The target is a bacterial polymerase nucleotidyl transferase domain-containing protein.

Target sequence: MTGFDITRKCKESLVDYYGSRFRGLILYGSAARDQADAGSDIDLLVLLNKPFDYFQELRRIIDLLYPIQLESDQLISAKPAAFDDFEQSAIQLYRNAKREGLAL

Starting minibinder sequence: MKELEALKKLKKASEEMIEKLEKGELSLAEYMEKILELIEEPLPVGYKVALKDMLRDAPNEGPPGHILLLNHAVSSAKNEIKELEQ

Predicted starting complex, target first:
């Protein structure tokens, strides 16, 4: 399964579960900079509206993407981000992802 | 429960680290050492994953980023402690 197919499936699963809370999916890290190799992770930020409990959403995302992870040769590393914090570049990760990432 | 006590420890340690970071009194090394200690607690799986990510990312963030992630830990632990004590 290609990396494009994997990220498309991830987005579909997230949209199906989160509905209107889903605000976007950002690919970042080496894959976004076109520097990925065969061992590179697929790094994703899942942008969500409130309600937002970071660790509960992280566990949900892990469970939602697990079937897709089983079909992937690459590790899928997905984290939730509050949409407002992402837009405000609240941490360096979000600033870097806004500059270099790809909205999927 | 072991998880309940681990969550209480996580919440308390996170609150203490936030206070010190706001005062400029917690170094990167001290922050990372505390996170490493918390990883050894019998926390639910999602907490361990998040703490390992925080440890890995710590040198690339500054105090505002450390504080944001610690606040997430406090909020999540508070909610889960409340659920477990019911």
């Amino acid at each position: 399964m290609t990396g494009f197919d994997i990220t498309r499936k991830c987005k579909e699963s997230l949209v199906d579960y989160y509905g209107s809370r889903f605000r976007g999916l950002i690919l970042y890290g080496s894959a976004a900079r076109d520097q990925a190799d065969a061992g590179s992770d697929i790094d994703l930020l899942v942008l969500l509206n409130k309600p937002f409990d970071y660790f509960q959403e992280l566990r949900r995302i892990i469970d939602l993407l697990y079937p897709i992870q089983l079909e992937s040769d690459q590790l899928i590393s997905a984290k939730p981000a509050a949409f407002d914090d992402f837009e405000q570049s609240a941490i360096q990760l979000y600033r870097n992802a806004k500059r270099e990432g790809l909205a999927l | 429960m072991k998880e309940l006590e681990a969550l209480k420890k996580l919440k308390k340690a996170s609150e203490e680290m936030i206070e010190k970071l706001e005062k400029g009194e917690l170094s990167l090394a001290e922050y990372m050492e505390k996170i490493l200690e918390l990883i050894e607690e019998p926390l639910p799986v999602g907490y361990k994953v998040a703490l390992k990510d925080m440890l890995r990312d710590a040198p690339n963030e500054g105090p505002p980023g450390h504080i944001l992630l610690l606040n997430h830990a406090v909020s999540s632990a508070k909610n889960e402690i409340k659920e477990l004590e019911q």

Every structure and binding outcome described here was computed, and nothing was measured.

## Mutant 1: positions 53 and 73

The first mutant combined p.Asp53Trp in binder helix 3 with p.Ala73Met in helix 4. The aspartate had grazed target Lys79, and the alanine had rested on target Phe55. Predicted affinity was about the same, so the starting design remained the parent sequence. The tryptophan spread over target Leu58, Ser77, Ala78 and Lys79, and the methionine stayed on Phe55. The contacts did not explain why this extra packing brought no gain.

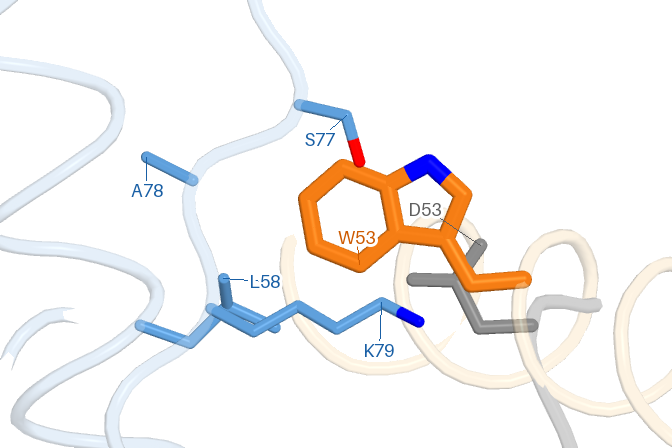
The p.Asp53Trp site with target Leu58, Ser77, Ala78 and Lys79, showing the old side chain in gray, the new one in orange and target residues in blue. These views use one predicted model apiece and draw its polar contacts as dashes; the text follows the consensus of the predictions, so the two can differ.

## Mutant 2: position 61

The mutation p.Glu61Lys replaced a loop glutamate that lay against target Ile91 and Gln92 and hydrogen-bonded to the backbone of Gln92 and Leu93. It was expected to reduce affinity and was dropped. The lysine could not be placed reliably. A carboxylate can accept hydrogen bonds from backbone amides and lysine cannot, which may have contributed, along with the reversed charge.

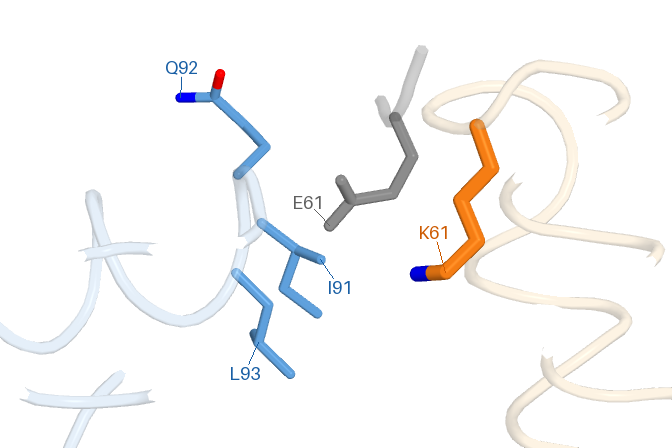
The p.Glu61Lys site with target Ile91, Gln92 and Leu93.

## Mutant 3: positions 47 and 80

Here p.Tyr47Asn removed a helix 3 ring from target Phe55, while p.Glu80Asp shortened a helix 4 side chain salt-bridged to target Arg59. The mutant was predicted to bind much like the parent sequence, which stayed in place. The asparagine still touched Phe55, but the aspartate found no steady partner. Neither the ring nor the salt bridge seemed essential.

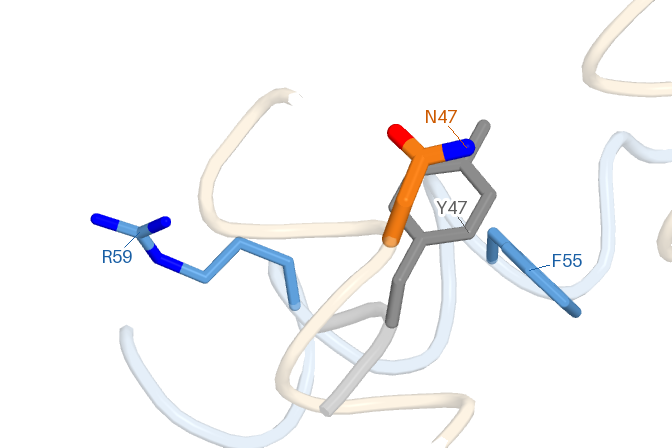
The p.Tyr47Asn site with target Phe55 and Arg59.

## Mutant 4: positions 61 and 72

This mutant paired p.Glu61Gly, at the loop's backbone contact, with p.His72Tyr in helix 4, where histidine touched target Phe52 and Tyr54. Expected affinity hardly moved, and neither mutation was kept. Glycine gave up the loop contacts, while tyrosine retained both aromatic neighbours and hydrogen-bonded to target Asp85. Either that bond compensated, or losing the glutamate cost less than introducing lysine.

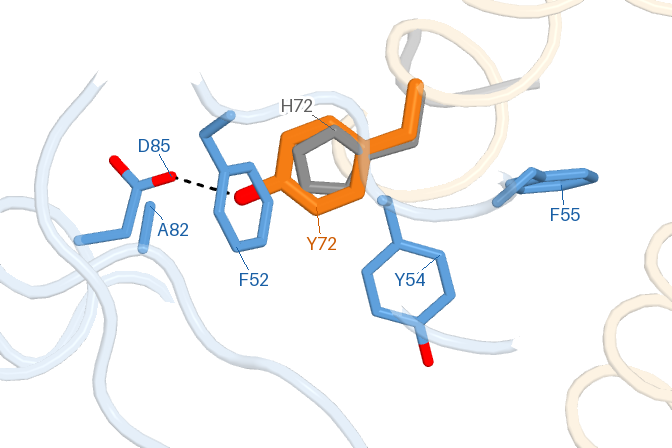
The p.His72Tyr site with target Phe52, Tyr54 and Asp85.

## Mutant 5: positions 50 and 76

The mutations p.Ala50Phe in helix 3 and p.Ser76Gln in helix 4 enlarged two residues lying against target Phe55. The serine also hydrogen-bonded to that residue's backbone and to target Asp53. This was expected to be a weaker binder and was set aside. Neither new side chain had a well-defined position, and either might have crowded Phe55.

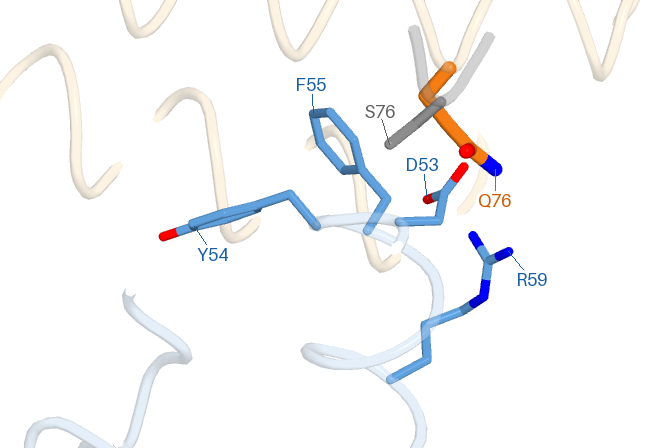
The p.Ser76Gln site with target Asp53, Tyr54, Phe55 and Arg59.

## Mutant 6: positions 53 and 76

Next, p.Asp53Tyr replaced the aspartate near target Lys79, and p.Ser76Phe replaced the serine bonded to target Asp53 and Phe55. The pair was predicted to bind worse and was discarded. Both rings were placed with little confidence. Losing the serine's hydrogen bonds was a plausible cause, although the tyrosine could have contributed.

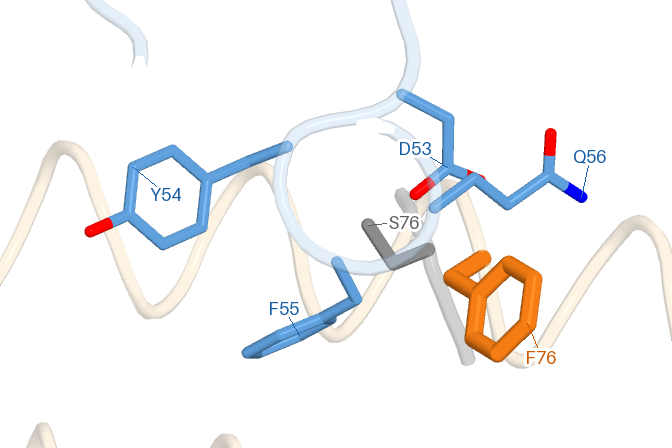
The p.Ser76Phe site with target Asp53, Tyr54, Phe55 and Gln56.

## Mutant 7: positions 59 and 72

The mutation p.Pro59Glu changed a helix 3 residue with no lasting target contact, and p.His72Glu changed the histidine on target Phe52 and Tyr54. Predicted binding was essentially unchanged, so the parent sequence stood. Binder Glu59 found no partner either, while Glu72 lay against target Tyr54 and Phe55, suggesting that this site could manage without a ring.

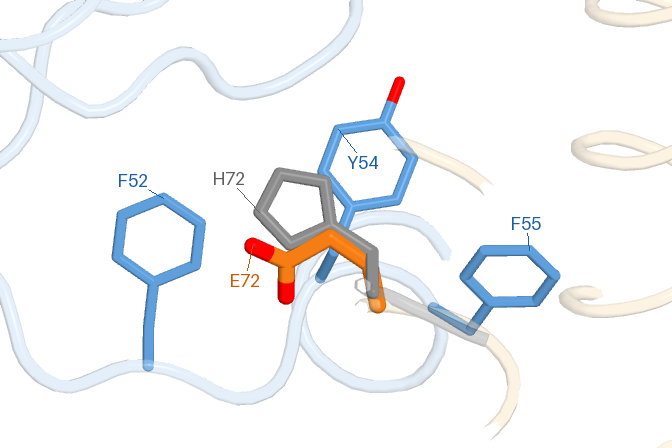
The p.His72Glu site with target Phe52, Tyr54 and Phe55.

## Mutant 8: positions 61 and 68

Both p.Glu61Ile in the loop and p.Leu68Asp in helix 4 altered residues touching target Ile91. Together they were expected to reduce affinity, and neither was retained. The model left their contacts uncertain. An isoleucine side chain cannot hydrogen-bond, and aspartate is costly to bury against hydrocarbon, so either could have been responsible.

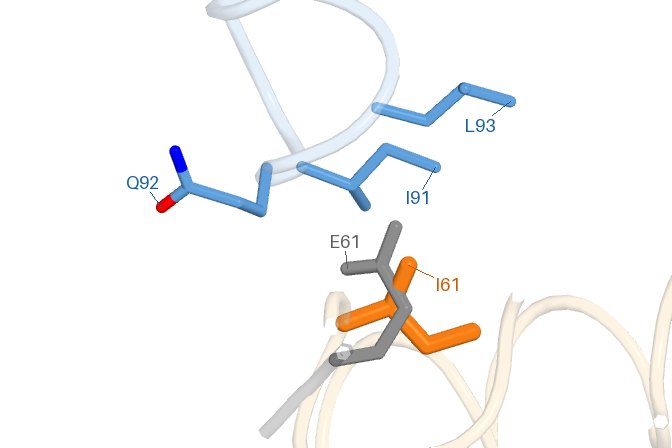
The p.Glu61Ile site with target Ile91, Gln92 and Leu93.

## Mutant 9: position 79

In helix 4, p.Asn79Ser shortened a side chain hydrogen-bonded to target Asp53. The mutant was predicted to bind about equally well and was not adopted. The serine only brushed that aspartate, so the original bond probably contributed little.

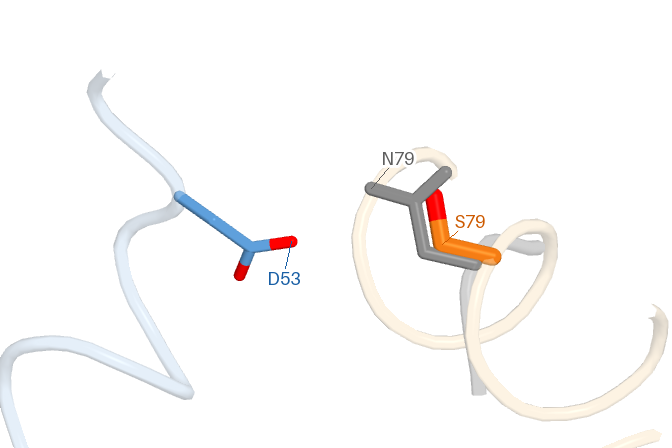
The p.Asn79Ser site with target Asp53.

## Mutant 10: positions 49 and 76

Here p.Val49Glu replaced a helix 3 valine on target Ile62, and p.Ser76Thr added a methyl group to the serine beside target Asp53 and Phe55. Predicted to bind worse, the mutant was left behind. Neither residue could be located with confidence. Threonine preserved the hydroxyl, so possible causes were its added bulk or the glutamate's charge against a hydrophobic surface.

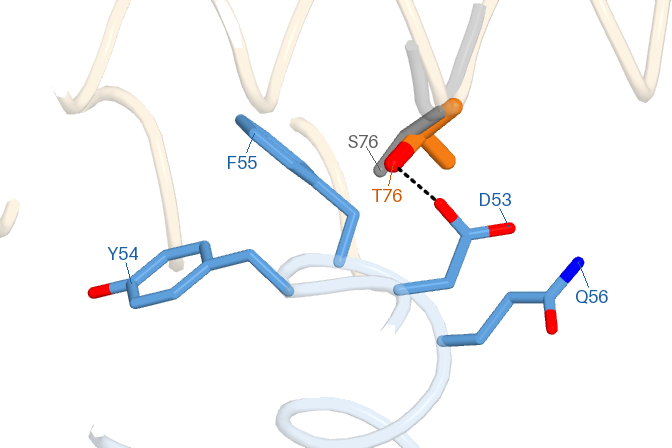
The p.Ser76Thr site with target Asp53, Tyr54, Phe55 and Gln56.

## Mutant 11: position 53

On its own, p.Asp53Phe replaced the binder aspartate that scarcely reached target Lys79. It was expected to enhance affinity and entered the parent sequence. The ring packed against target Leu58 and Lys79, probably burying more nonpolar surface. Elsewhere, binder Leu69 met target Tyr54, as in several neutral mutants, and the salt bridge to target Arg59 disappeared. Tryptophan and tyrosine may have fitted less well here, or their accompanying mutations may have masked a benefit.

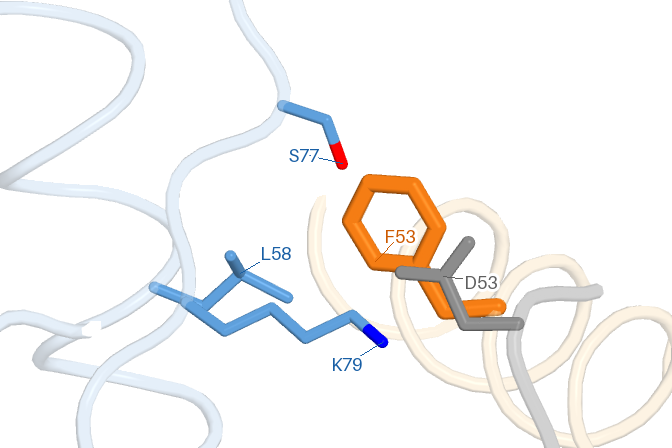
The p.Asp53Phe site with target Leu58, Ser77 and Lys79.

## Mutant 12: positions 47 and 76

The mutations p.Tyr47Glu and p.Ser76Asn changed two neighbours of target Phe55, including the serine bonded to its backbone. The result was expected to be a much weaker binder and was rejected. No dependable contacts emerged for either residue. Since binder position 47 had tolerated asparagine, suspicion fell on the serine replacement, though the new charge could also have mattered.

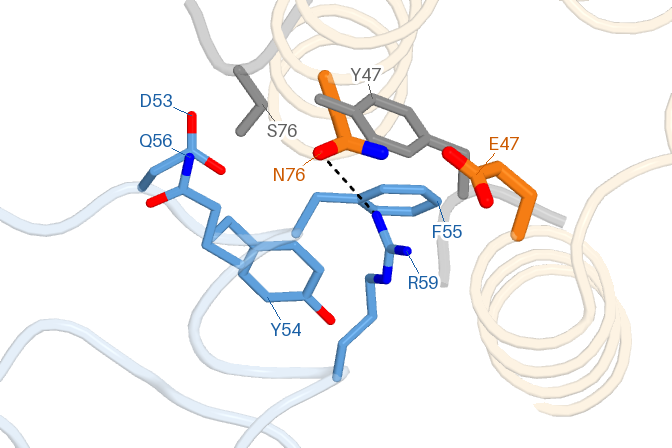
The p.Ser76Asn and p.Tyr47Glu sites with target Asp53, Phe55 and Arg59.

## Mutant 13: positions 68 and 69

In helix 4, p.Leu68Phe and p.Leu69Met replaced leucines touching target Ile91 and Tyr54, respectively. This mutant was predicted to bind far better and became the parent sequence. The phenylalanine reached target Asp85, Ala90, Ile91 and Tyr94, while the methionine stayed on Tyr54. Binder Val49 also gained contact with target Leu58, and binder Phe53 with target Ser77. The ring's broader packing offered a likely explanation, but the two mutations were never separated.

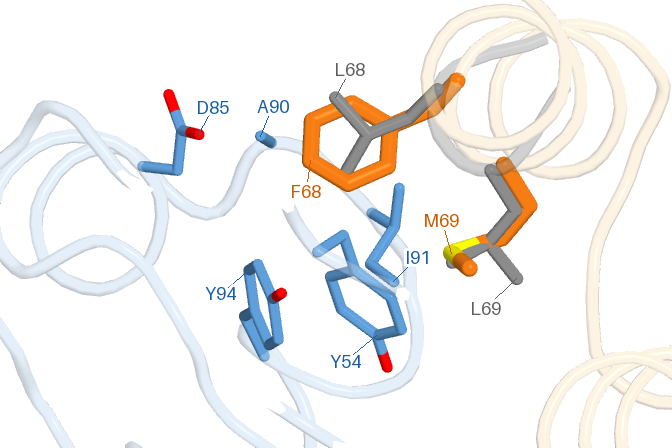
The p.Leu68Phe and p.Leu69Met sites with target Tyr54, Asp85, Ala90, Ile91 and Tyr94.

## Mutant 14: position 72

The single mutation p.His72Phe replaced a histidine that now rested on target Tyr54. It was expected to reduce affinity, so histidine stayed. The phenylalanine touched both target Tyr54 and Phe55, leaving the loss unexplained by packing. Tyrosine and glutamate had been tolerated in earlier double mutants, hinting that a polar group mattered here.

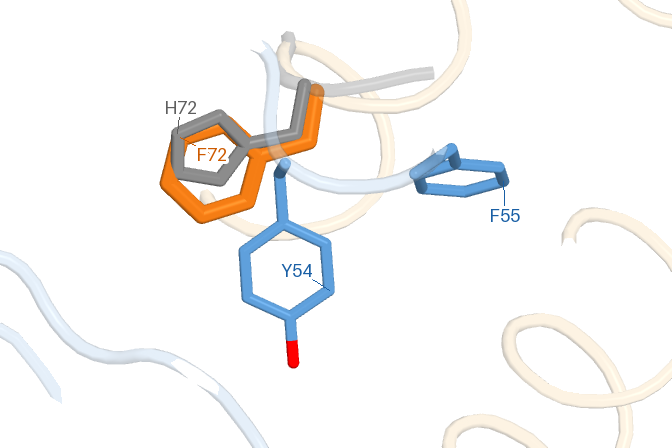
The p.His72Phe site with target Tyr54 and Phe55.

## Mutant 15: positions 68 and 76

Here p.Phe68Ser removed the ring beside target Ile91 and Tyr94, while p.Ser76Tyr replaced the serine bonded to target Asp53 and Phe55. The mutant was predicted to bind far worse and went no further. Neither side chain was reliably positioned. Lost packing at one site and crowding at the other could both have contributed.

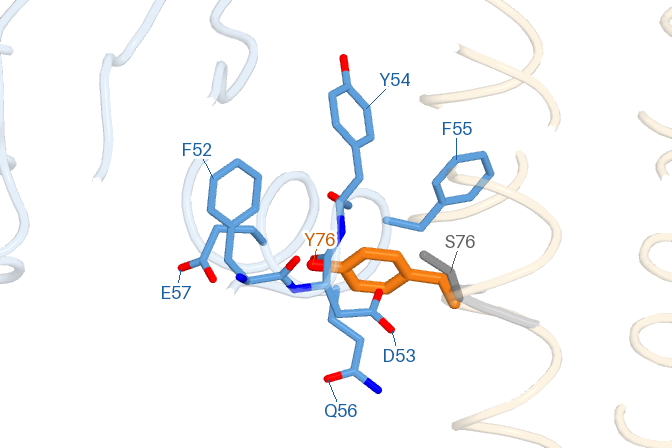
The p.Ser76Tyr site, with the mutant laid onto the pose of the parent sequence, beside target Asp53, Tyr54 and Phe55.

## Mutant 16: positions 46 and 50

In helix 3, p.Gly46His replaced a glycine that skimmed target Leu58 and Arg59, and p.Ala50Gly removed a methyl group from against target Phe55. The pair was expected to enhance affinity and was kept. The histidine packed against target Phe55 and Arg59, the new glycine made only glancing contacts, and binder Phe53 lost its packing on target Leu58. The histidine's contacts may have outweighed these losses, or the glycine may have made room for a closer fit.

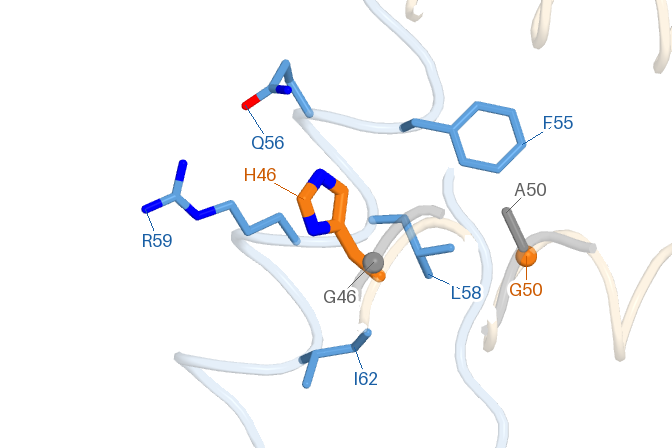
The p.Gly46His and p.Ala50Gly sites with target Phe55, Leu58 and Arg59.

## What the predictions favored

Mutant 16 was the best overall and was expected to be a far stronger binder than the start. It carried p.Gly46His, p.Ala50Gly, p.Asp53Phe, p.Leu68Phe and p.Leu69Met.

Final sequence: MKELEALKKLKKASEEMIEKLEKGELSLAEYMEKILELIEEPLPVHYKVGLKFMLRDAPNEGPPGHIFMLNHAVSSAKNEIKELEQ

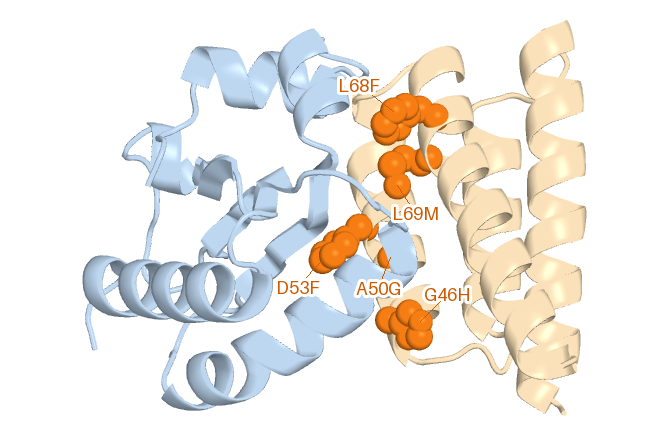
The final complex, with the target in pale blue, the binder in pale orange and side chains that differ from the start as orange spheres.

The predictions favored hydrophobic packing from helices 3 and 4: binder Phe53 against target Ser77 and Lys79, and binder Phe68 and Met69 against the target's Ile91 patch and Tyr54. Around target Phe55, they favored histidine at binder position 46 together with glycine at 50, and a small hydrogen-bonding serine at 76. Every mutant lacking that serine was predicted to bind worse, although each carried a second mutation.

Polar residues completed the modelled interface, with binder Glu61 on the backbone of target Gln92 and Leu93, and binder His72 on target Phe52 and Tyr54. Binder Arg56 formed salt bridges with target Asp41 and Asp43, and binder Asp57 with target Lys79, but neither was varied. Binder positions 47, 59, 79 and 80 each tolerated a substitution.

The predictions argued most directly against lysine at binder position 61 and phenylalanine at 72. Less certainly, the double mutants argued against extra bulk at 50 or 76, a charge at 49, and small polar or acidic residues at 68.